# Substitutions in a nanobody designed against ribosomal protein bS6

The target is bS6, a protein of the small ribosomal subunit, from Candidatus Collierbacteria. The site consists mainly of β-strands and adjoining loops, where aromatic and aliphatic side chains lie among acidic and basic ones.

Target sequence: METQYELIALFPTKMNDIMAEKTLADLSKASKFKVVEVDKWGIKQLAYPIKKETKAYYLRLVIEGGDTKTLANSLKLDESLLRHLLVKSDAKVPAKKAVKVGKETK

Starting nanobody: QVQLVQSGGGLVQAGGSLRLSCAASVRLSSFSMMGWYRQAPGKQRELVADIIRGGILAYADSGKGRFTISRDNAKNTVYLQMNRLKPEDTAVYYCHAKYRGAGGASAWGQGTQVTVSS

Structure prediction before any mutation:
């Protein structure tokens, strides 16, 4: 059972959302993480500016199995991010036993 | 099963203030995000404010400068302080939380009516 981590990153709103997702996925995979889940939280207005930006594109990943020290260093050096948060996931998170509603049935 | 129990709300004159509360049945550290949404008649549910782990706050333009989201971890409670209320703030307000693990579900409070009279 691999240790899971939650990675939340904030990008400038002028950055393409596809490129933001690729950036995080590539950094995670280069640090030997498997990407388990991607949540596109969208554009939000920040309470305080970050690097002079008043809005940010929020992207959340759940990742597992990699080298967190290597990833944290890579994230600090990546100038395309406004902010990142890398936190170990709680193994006791209650999982919803919902049957996945079929996405986009016609 | 997490429960989010809301309190507060009601009728207030324009310019007044209200404080909404949302008590969770689990520690707030279980969530990657908590926040408040609102839905006015005939409109889609919209974000009002949220807070993510690490304390980063976001507000919708409509309430920025007037609304403040906060939390009390000892009471497992999230608050929305709403000042200088306007009639256009009239809506049902919902507390929301998302669990921080993979496949984590969202939980929603029952909704609280806020009515602002002119």
């Amino acid at each position: 059972m691999e240790t899971q981590y939650e990675l939340i990153a904030l990008f400038p709103t002028k950055m393409n959302d596809i490129m933001a997702e690729k950036t995080l996925a590539d950094l995670s995979k280069a640090s030997k993480f498997k990407v388990v889940e991607v949540d596109k939280w969208g554009i939000k207005q920040l309470a305080y500016p970050i690097k002079k930006e008043t809005k940010a594109y929020y992207l959340r990943l759940v990742i597992e199995g990699g080298d967190t020290k290597t990833l944290a260093n890579s994230l600090k050096l990546d100038e395309s991010l406004l902010r990142h948060l890398l936190v170990k996931s709680d193994a006791k998170v209650p999982a919803k036993k919902a049957v996945k509603v079929g996405k986009e049935t016609k | 099963q997490v429960q989010l129990v809301q309190s507060g709300g009601g009728l207030v004159q324009a310019g007044g203030s209200l404080r909404l509360s949302c008590a969770a049945s689990v520690r707030l550290s279980s969530f990657s995000m908590m926040g408040w949404y609102r839905q006015a008649p005939g409109k889609q549910r919209e974000l009002v404010a949220d807070i993510i782990r690490g304390g980063i706050l976001a507000y919708a333009d409509s309430g920025k400068g007037r609304f403040t989201i906060s939390r009390d971890n000892a009471k497992n409670t999230v608050y929305l302080q709403m000042n200088r209320l306007k009639p256009e703030d009239t809506a049902v307000y919902y507390c929301h939380a998302k669990y921080r693990g993979a496949g984590g579900a969202s939980a929603w409070g029952q909704g609280t009516q806020v009515t602002v009279s002119s």

All structures and outcomes here are computed, and no affinity has been measured. Each mutant carries one substitution in the template, meaning the best design so far, and is compared with it. Numbering runs sequentially along each chain rather than by an antibody scheme. Residues belong to the nanobody unless assigned to the target.

## 1. Leu57 to Pro

Versus the template, the Leu57 to Pro mutant is predicted to be an equally good binder. In CDR2, Leu57 lies against target Ala47 and forms a main-chain hydrogen bond with it. Proline keeps both interactions, and Asp61 gains contact with target Gln45. Since proline has no amide hydrogen, the bond presumably uses its carbonyl. Leu57 stays.

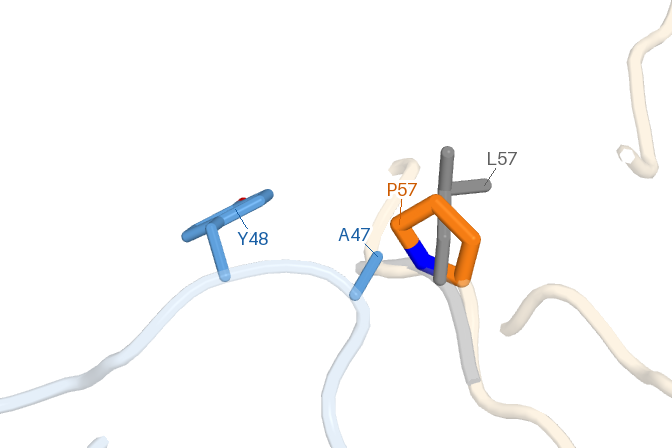
Leu57 to Pro beside target Ala47 and Tyr48, with the old side chain gray, the new one orange and target residues blue. Here and below, any dashes link polar atoms that lie close in one sampled model; the text counts only contacts that most of the models share.

## 2. Ala58 to His

With Ala58 changed to His, the nanobody is expected to bind the target worse. This CDR2 alanine rests against target Lys44, whereas the histidine mutant cannot be placed reliably on the target. An imidazole ring may be too bulky here, though no dependable structure shows this. The substitution is dropped.

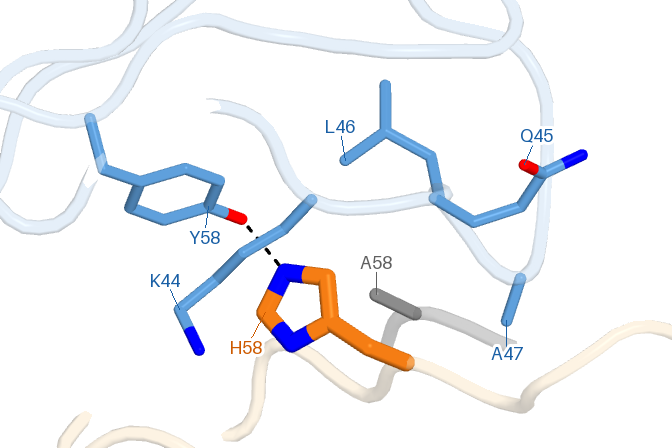
Ala58 to His, with target Lys44, Gln45, Leu46, Ala47 and Tyr58.

## 3. Ala105 to Val

Consider Ala105 to Val, which leaves predicted binding about the same. Neither side chain at this CDR3 position holds a persistent contact with the target, so the added nonpolar bulk has no evident partner. Framework Lys64 loses its packing against target Gln45, with little apparent cost. The template is unchanged.

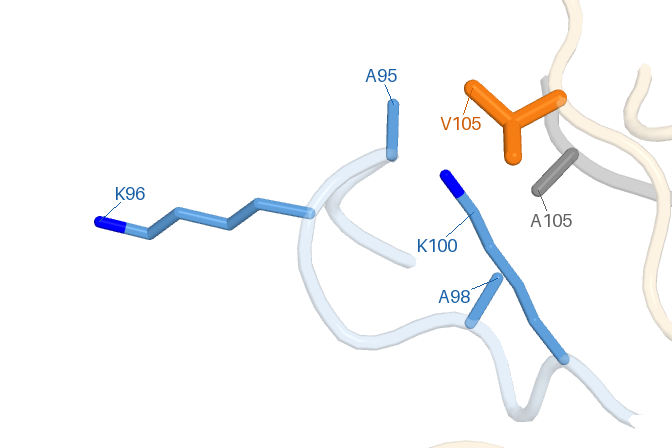
Ala105 to Val, with target Ala95, Lys96, Ala98 and Lys100.

## 4. Gly103 to Tyr

Relative to the template, the Gly103 to Tyr mutant is modelled as a comparable binder. The backbone of Gly103, in CDR3, hydrogen-bonds to target Glu37. Tyrosine preserves that bond, leans on target Val36 and hydrogen-bonds to its main chain. These additions bring no clear benefit, and glycine is retained.

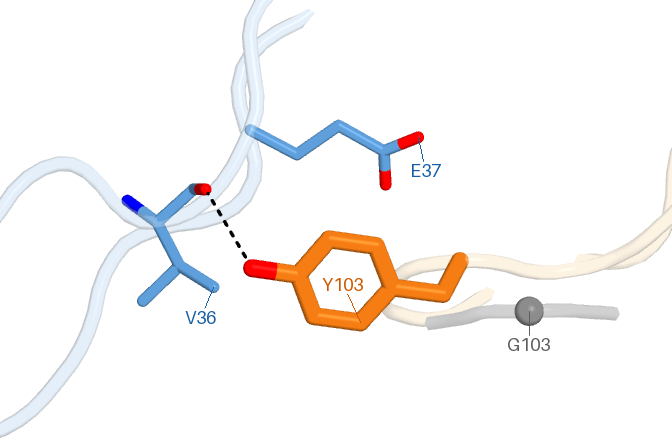
Gly103 to Tyr beside target Val36 and Glu37.

## 5. Gly104 to Arg

With Arg in place of Gly104, the nanobody is predicted to bind better. The CDR3 glycine has no lasting target contact. Arginine lies along target Glu37 and Asp39, forms a salt bridge with Glu37 and hydrogen-bonds to the main chain of target Val38. Its own backbone also bonds to target Glu37.

A long, positive side chain suits this acidic patch, which likely outweighs the loss of the salt bridge from Lys98 to target Asp39 and of Lys64 packing on target Gln45. This mutant becomes the template.

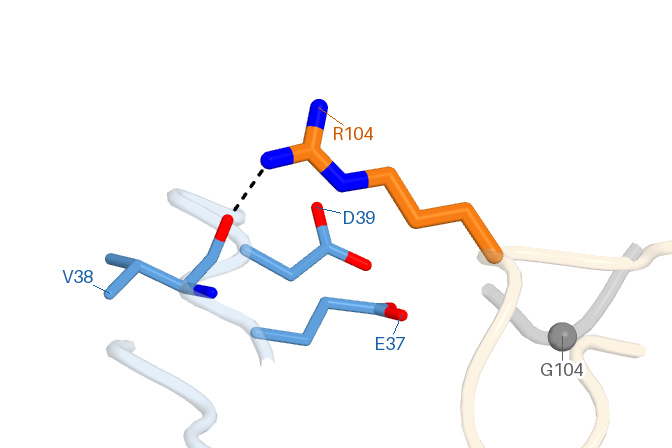
Gly104 to Arg with target Glu37, Val38 and Asp39, the old binder superimposed on the new pose.

## 6. Ser32 to Trp

Replacing Ser32 with Trp worsens predicted binding. In CDR1, the serine hydrogen-bonds to target Glu6 and touches target Trp41. Tryptophan gives up that bond and contacts target Ile8, Trp41 and Arg60. The pose shifts, and the Gly101 backbone now bonds to target Glu6. The large indole probably fits only by displacing the nanobody, so Ser32 stays.

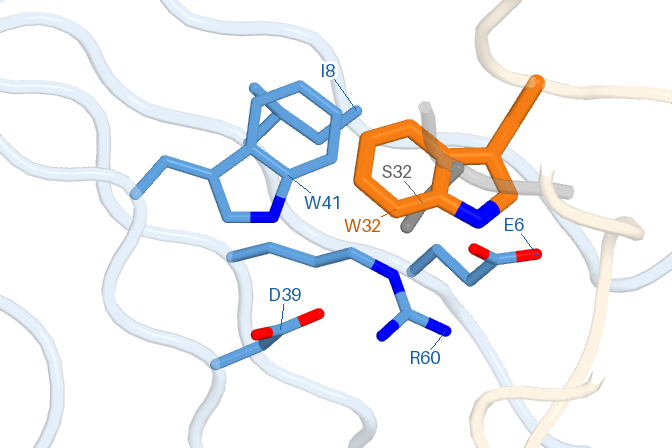
Ser32 to Trp among target Glu6, Ile8, Asp39, Trp41 and Arg60.

## 7. Met33 to Phe

Compared with the template, the Met33 to Phe mutant is computed to be the weaker binder. Both side chains at this CDR1 position pack against target Trp41, but with phenylalanine the nanobody sits differently. Flexible methionine may adapt to the indole in a way that a rigid ring cannot. Met33 is kept.

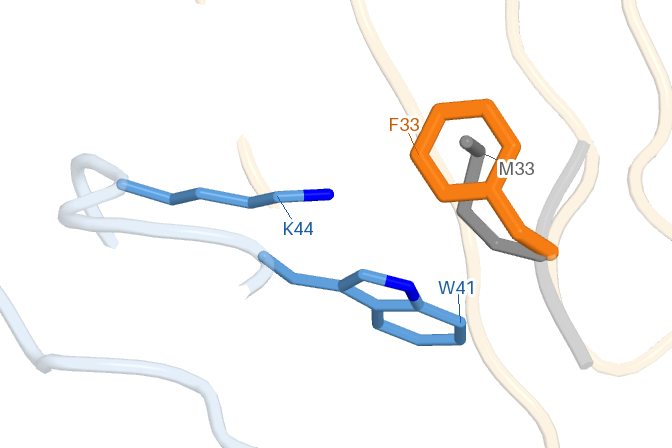
Met33 to Phe beside target Trp41 and Lys44.

## 8. Ser106 to Glu

With Glu at the position of Ser106, the nanobody is expected to bind better. Neither residue at this CDR3 position engages the target consistently, so the contacts do not explain the gain. An effect on loop conformation or long-range electrostatics is conceivable. Glu106 joins Arg104 in the template.

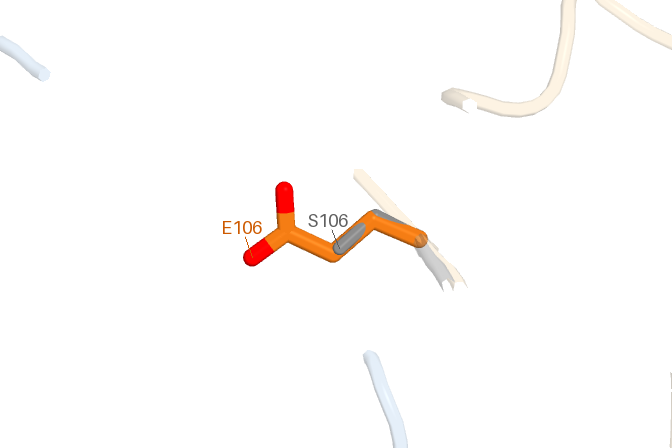
Ser106 to Glu, with the old binder superimposed on the new pose and no target residue close enough to draw.

## 9. Leu57 to Ala

Consider Leu57 to Ala, which improves predicted binding. In the current template, Leu57 contributes only its main-chain hydrogen bond with target Ala47. Alanine preserves this, and Lys64 regains its packing on target Gln45. Together with the neutral proline result, this suggests that the backbone matters here and the leucine side chain is dispensable. Ala57 is carried forward.

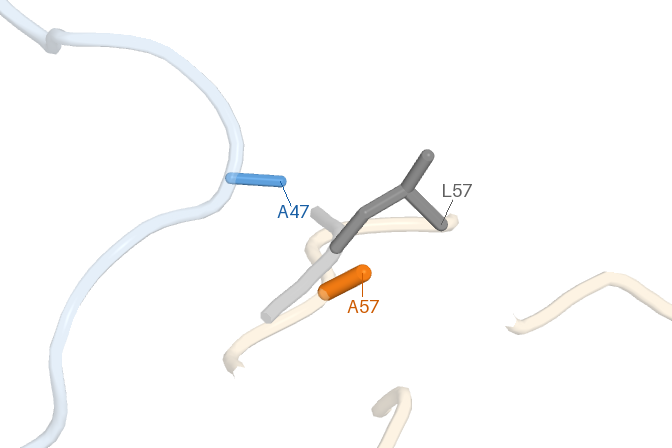
Leu57 to Ala beside target Ala47.

## 10. Ala58 to Asn

Against the template, the Ala58 to Asn mutant is predicted to be a much weaker binder. Asparagine keeps alanine's contact with target Lys44, and also touches target Gln45 and hydrogen-bonds to its main chain. The Arg104 backbone bonds to target Glu37 as well.

These added contacts do not account for the decline. As with histidine, a larger side chain may crowd the segment between residues 57 and 59, whose backbones both pair with the target. The substitution is discarded.

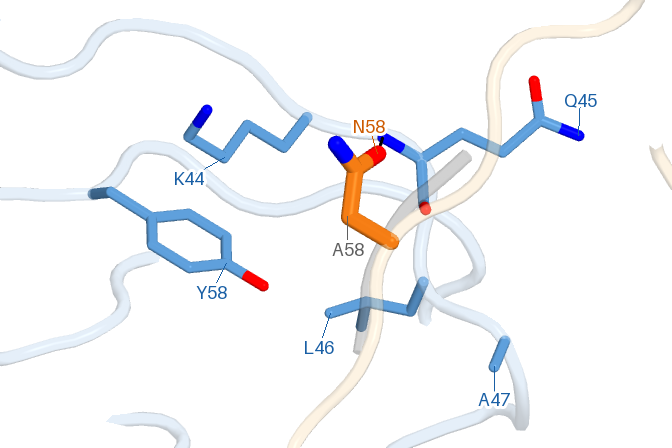
Ala58 to Asn, with target Lys44, Gln45, Leu46, Ala47 and Tyr58.

## 11. Ala102 to Asp

With Asp replacing Ala102, the nanobody is modelled as binding far worse. This CDR3 alanine only grazes target Gln4, Glu37, Arg60 and Val62. Aspartate puts a negative charge near target Glu37, and Arg104 loses its packing on that residue and its bond to the target Val38 backbone. Lys64 also leaves target Gln45.

Ile52 gains contact with target Trp41, and Arg53 forms a salt bridge with target Glu6, but repulsion between the carboxylates probably dominates. Ala102 stays.

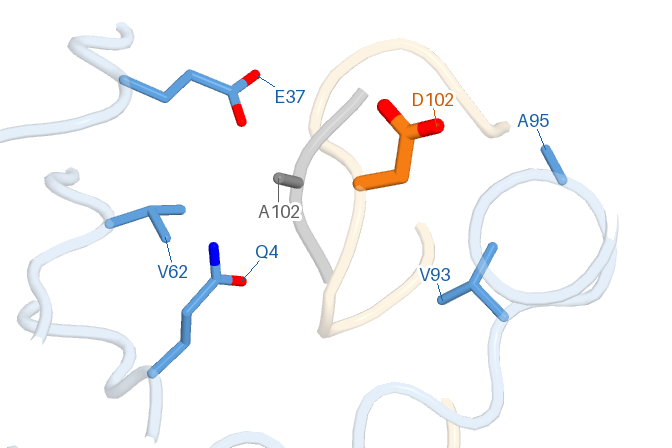
Ala102 to Asp, with target Gln4, Glu37, Val62, Val93 and Ala95.

## 12. Ala58 to Ser

Changing Ala58 to Ser strengthens predicted binding. Serine sits against target Lys44 as alanine does, while Arg100 in CDR3 gains contact with target Val87. Unlike histidine and asparagine, serine adds polarity with very little bulk, which may suit the space beside the lysine. No new hydrogen bond appears from its hydroxyl, so the cause remains uncertain. Ser58 enters the template.

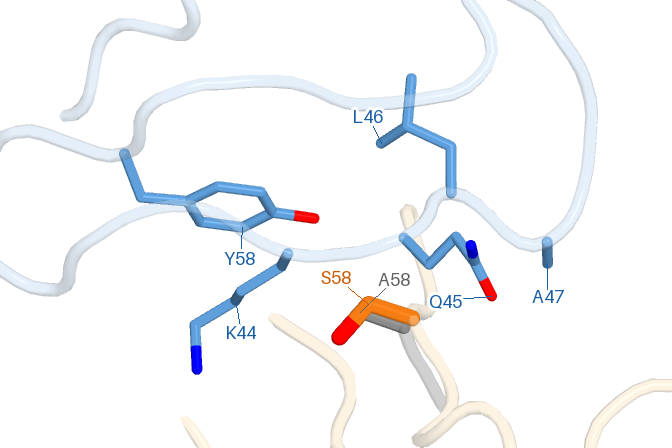
Ala58 to Ser, with target Lys44, Gln45, Leu46, Ala47 and Tyr58.

## 13. Gly103 to Ser

Versus the template, the Gly103 to Ser mutant is expected to be the weaker binder. Glycine's backbone bond to target Glu37 gives way to a marginal contact. Arg104 gains a salt bridge with target Glu37 but stops packing on target Asp39. Arg100 loses its backbone bond to target Arg60 and its contact with target Val87. The serine appears to unsettle the surrounding loop, and it is not adopted.

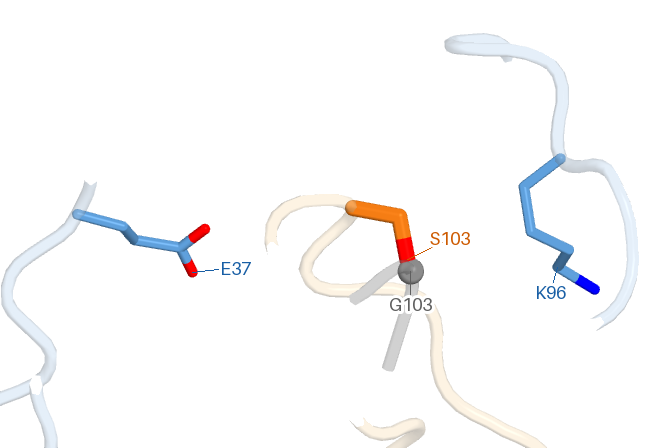
Gly103 to Ser, with target Glu37 and Lys96.

## 14. Gly103 to Lys

With Lys in place of Gly103, the nanobody is predicted to bind worse. The backbone bond to target Glu37 survives, and Arg104 gains a backbone bond and a salt bridge to that residue. However, the pose moves, breaking the bond from Ser32 to target Glu6 and separating Arg100 from target Val87.

Tyrosine was tolerated here before Arg104 and the later substitutions arrived, so a preference for glycine may be specific to the present loop. Gly103 remains.

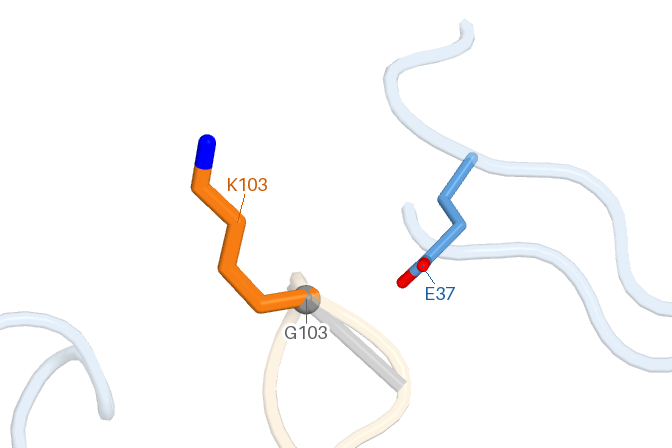
Gly103 to Lys beside target Glu37, the old binder superimposed on the new pose.

## 15. Tyr59 to Ser

Consider Tyr59 to Ser, which leaves computed binding essentially unchanged. The CDR2 tyrosine pairs its main chain with that of target Gln45 and rests on target Ala47. Serine keeps only the pairing. Met33 gains contact with target Tyr58 as Ile52 loses it, Ile56 leaves target Leu10, and Ser32 no longer bonds to target Glu6. The backbone bond seems to matter more than the ring, but without a gain Tyr59 stays.

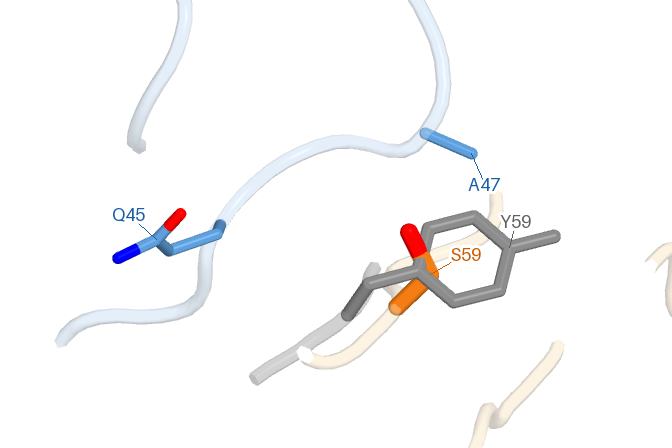
Tyr59 to Ser beside target Gln45 and Ala47.

## 16. Ser29 to Gly

Relative to the template, the Ser29 to Gly mutant is predicted to be an equally good binder. This CDR1 position has no stable target contact with either residue, consistent with the neutral outcome. Arg100 loses its packing on target Val87 without evident penalty. Ser29 is retained.

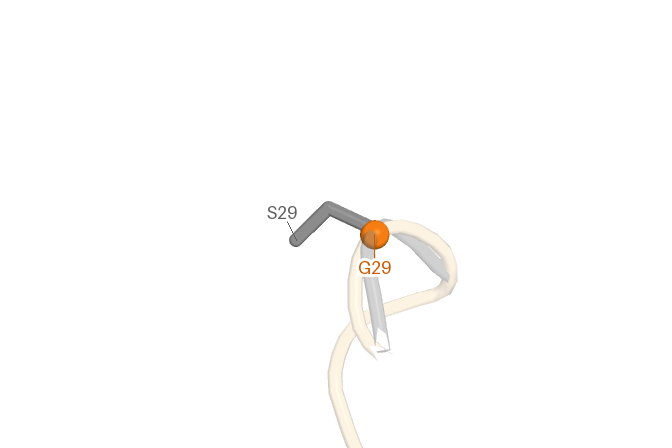
Ser29 to Gly, with the old binder superimposed on the new pose and no target residue near enough to draw.

## The resulting design

The best design is mutant 12, which combines Leu57 to Ala, Ala58 to Ser, Gly104 to Arg and Ser106 to Glu. It is predicted to bind far better than the starting nanobody, and its interface is modelled with confidence.

Final sequence: QVQLVQSGGGLVQAGGSLRLSCAASVRLSSFSMMGWYRQAPGKQRELVADIIRGGIASYADSGKGRFTISRDNAKNTVYLQMNRLKPEDTAVYYCHAKYRGAGRAEAWGQGTQVTVSS

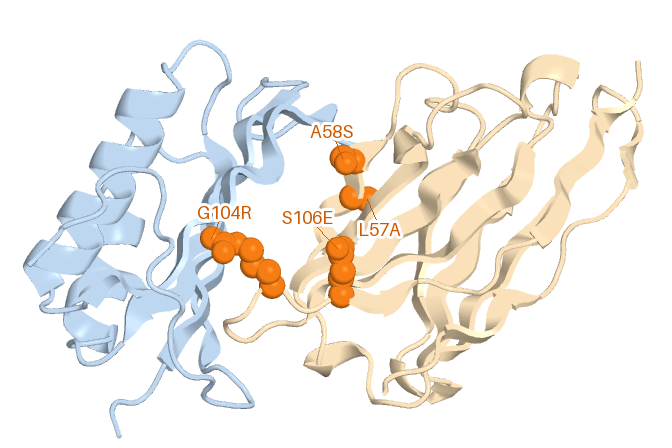
The final complex, with the target pale blue, the binder pale orange and the side chains that differ from the start as orange spheres.

## What the target asks of a binder

In CDR2, the predictions favor main-chain pairing of residues 57 and 59 with target Ala47 and Gln45, with alanine at 57 and a small side chain, preferably serine, at 58. Nearby, Asp50 forms a salt bridge with target Lys44, Ile52 meets target Tyr58, and Ile56 packs against target Leu10, Ile50 and Arg83, although none of these three was varied. Beside target Trp41, the models prefer the small, polar Ser32 and the flexible Met33.

In CDR3, they favor arginine at 104 against target Glu37 and Asp39, preceded by a small, uncharged residue at 102 and glycine at 103. Arg100, also unvaried, forms a salt bridge with target Asp90 and, like Gly101, bonds through its backbone to target Arg60. Glutamate is preferred at 106 for reasons the contacts do not reveal.

The predictions argue against negative charge at 102, larger side chains at 58, aromatic replacements at 32 and 33, and serine or lysine at 103 beside Arg104. Added contacts alone are a poor guide, since several mutants gain them while their predicted binding stays level or falls.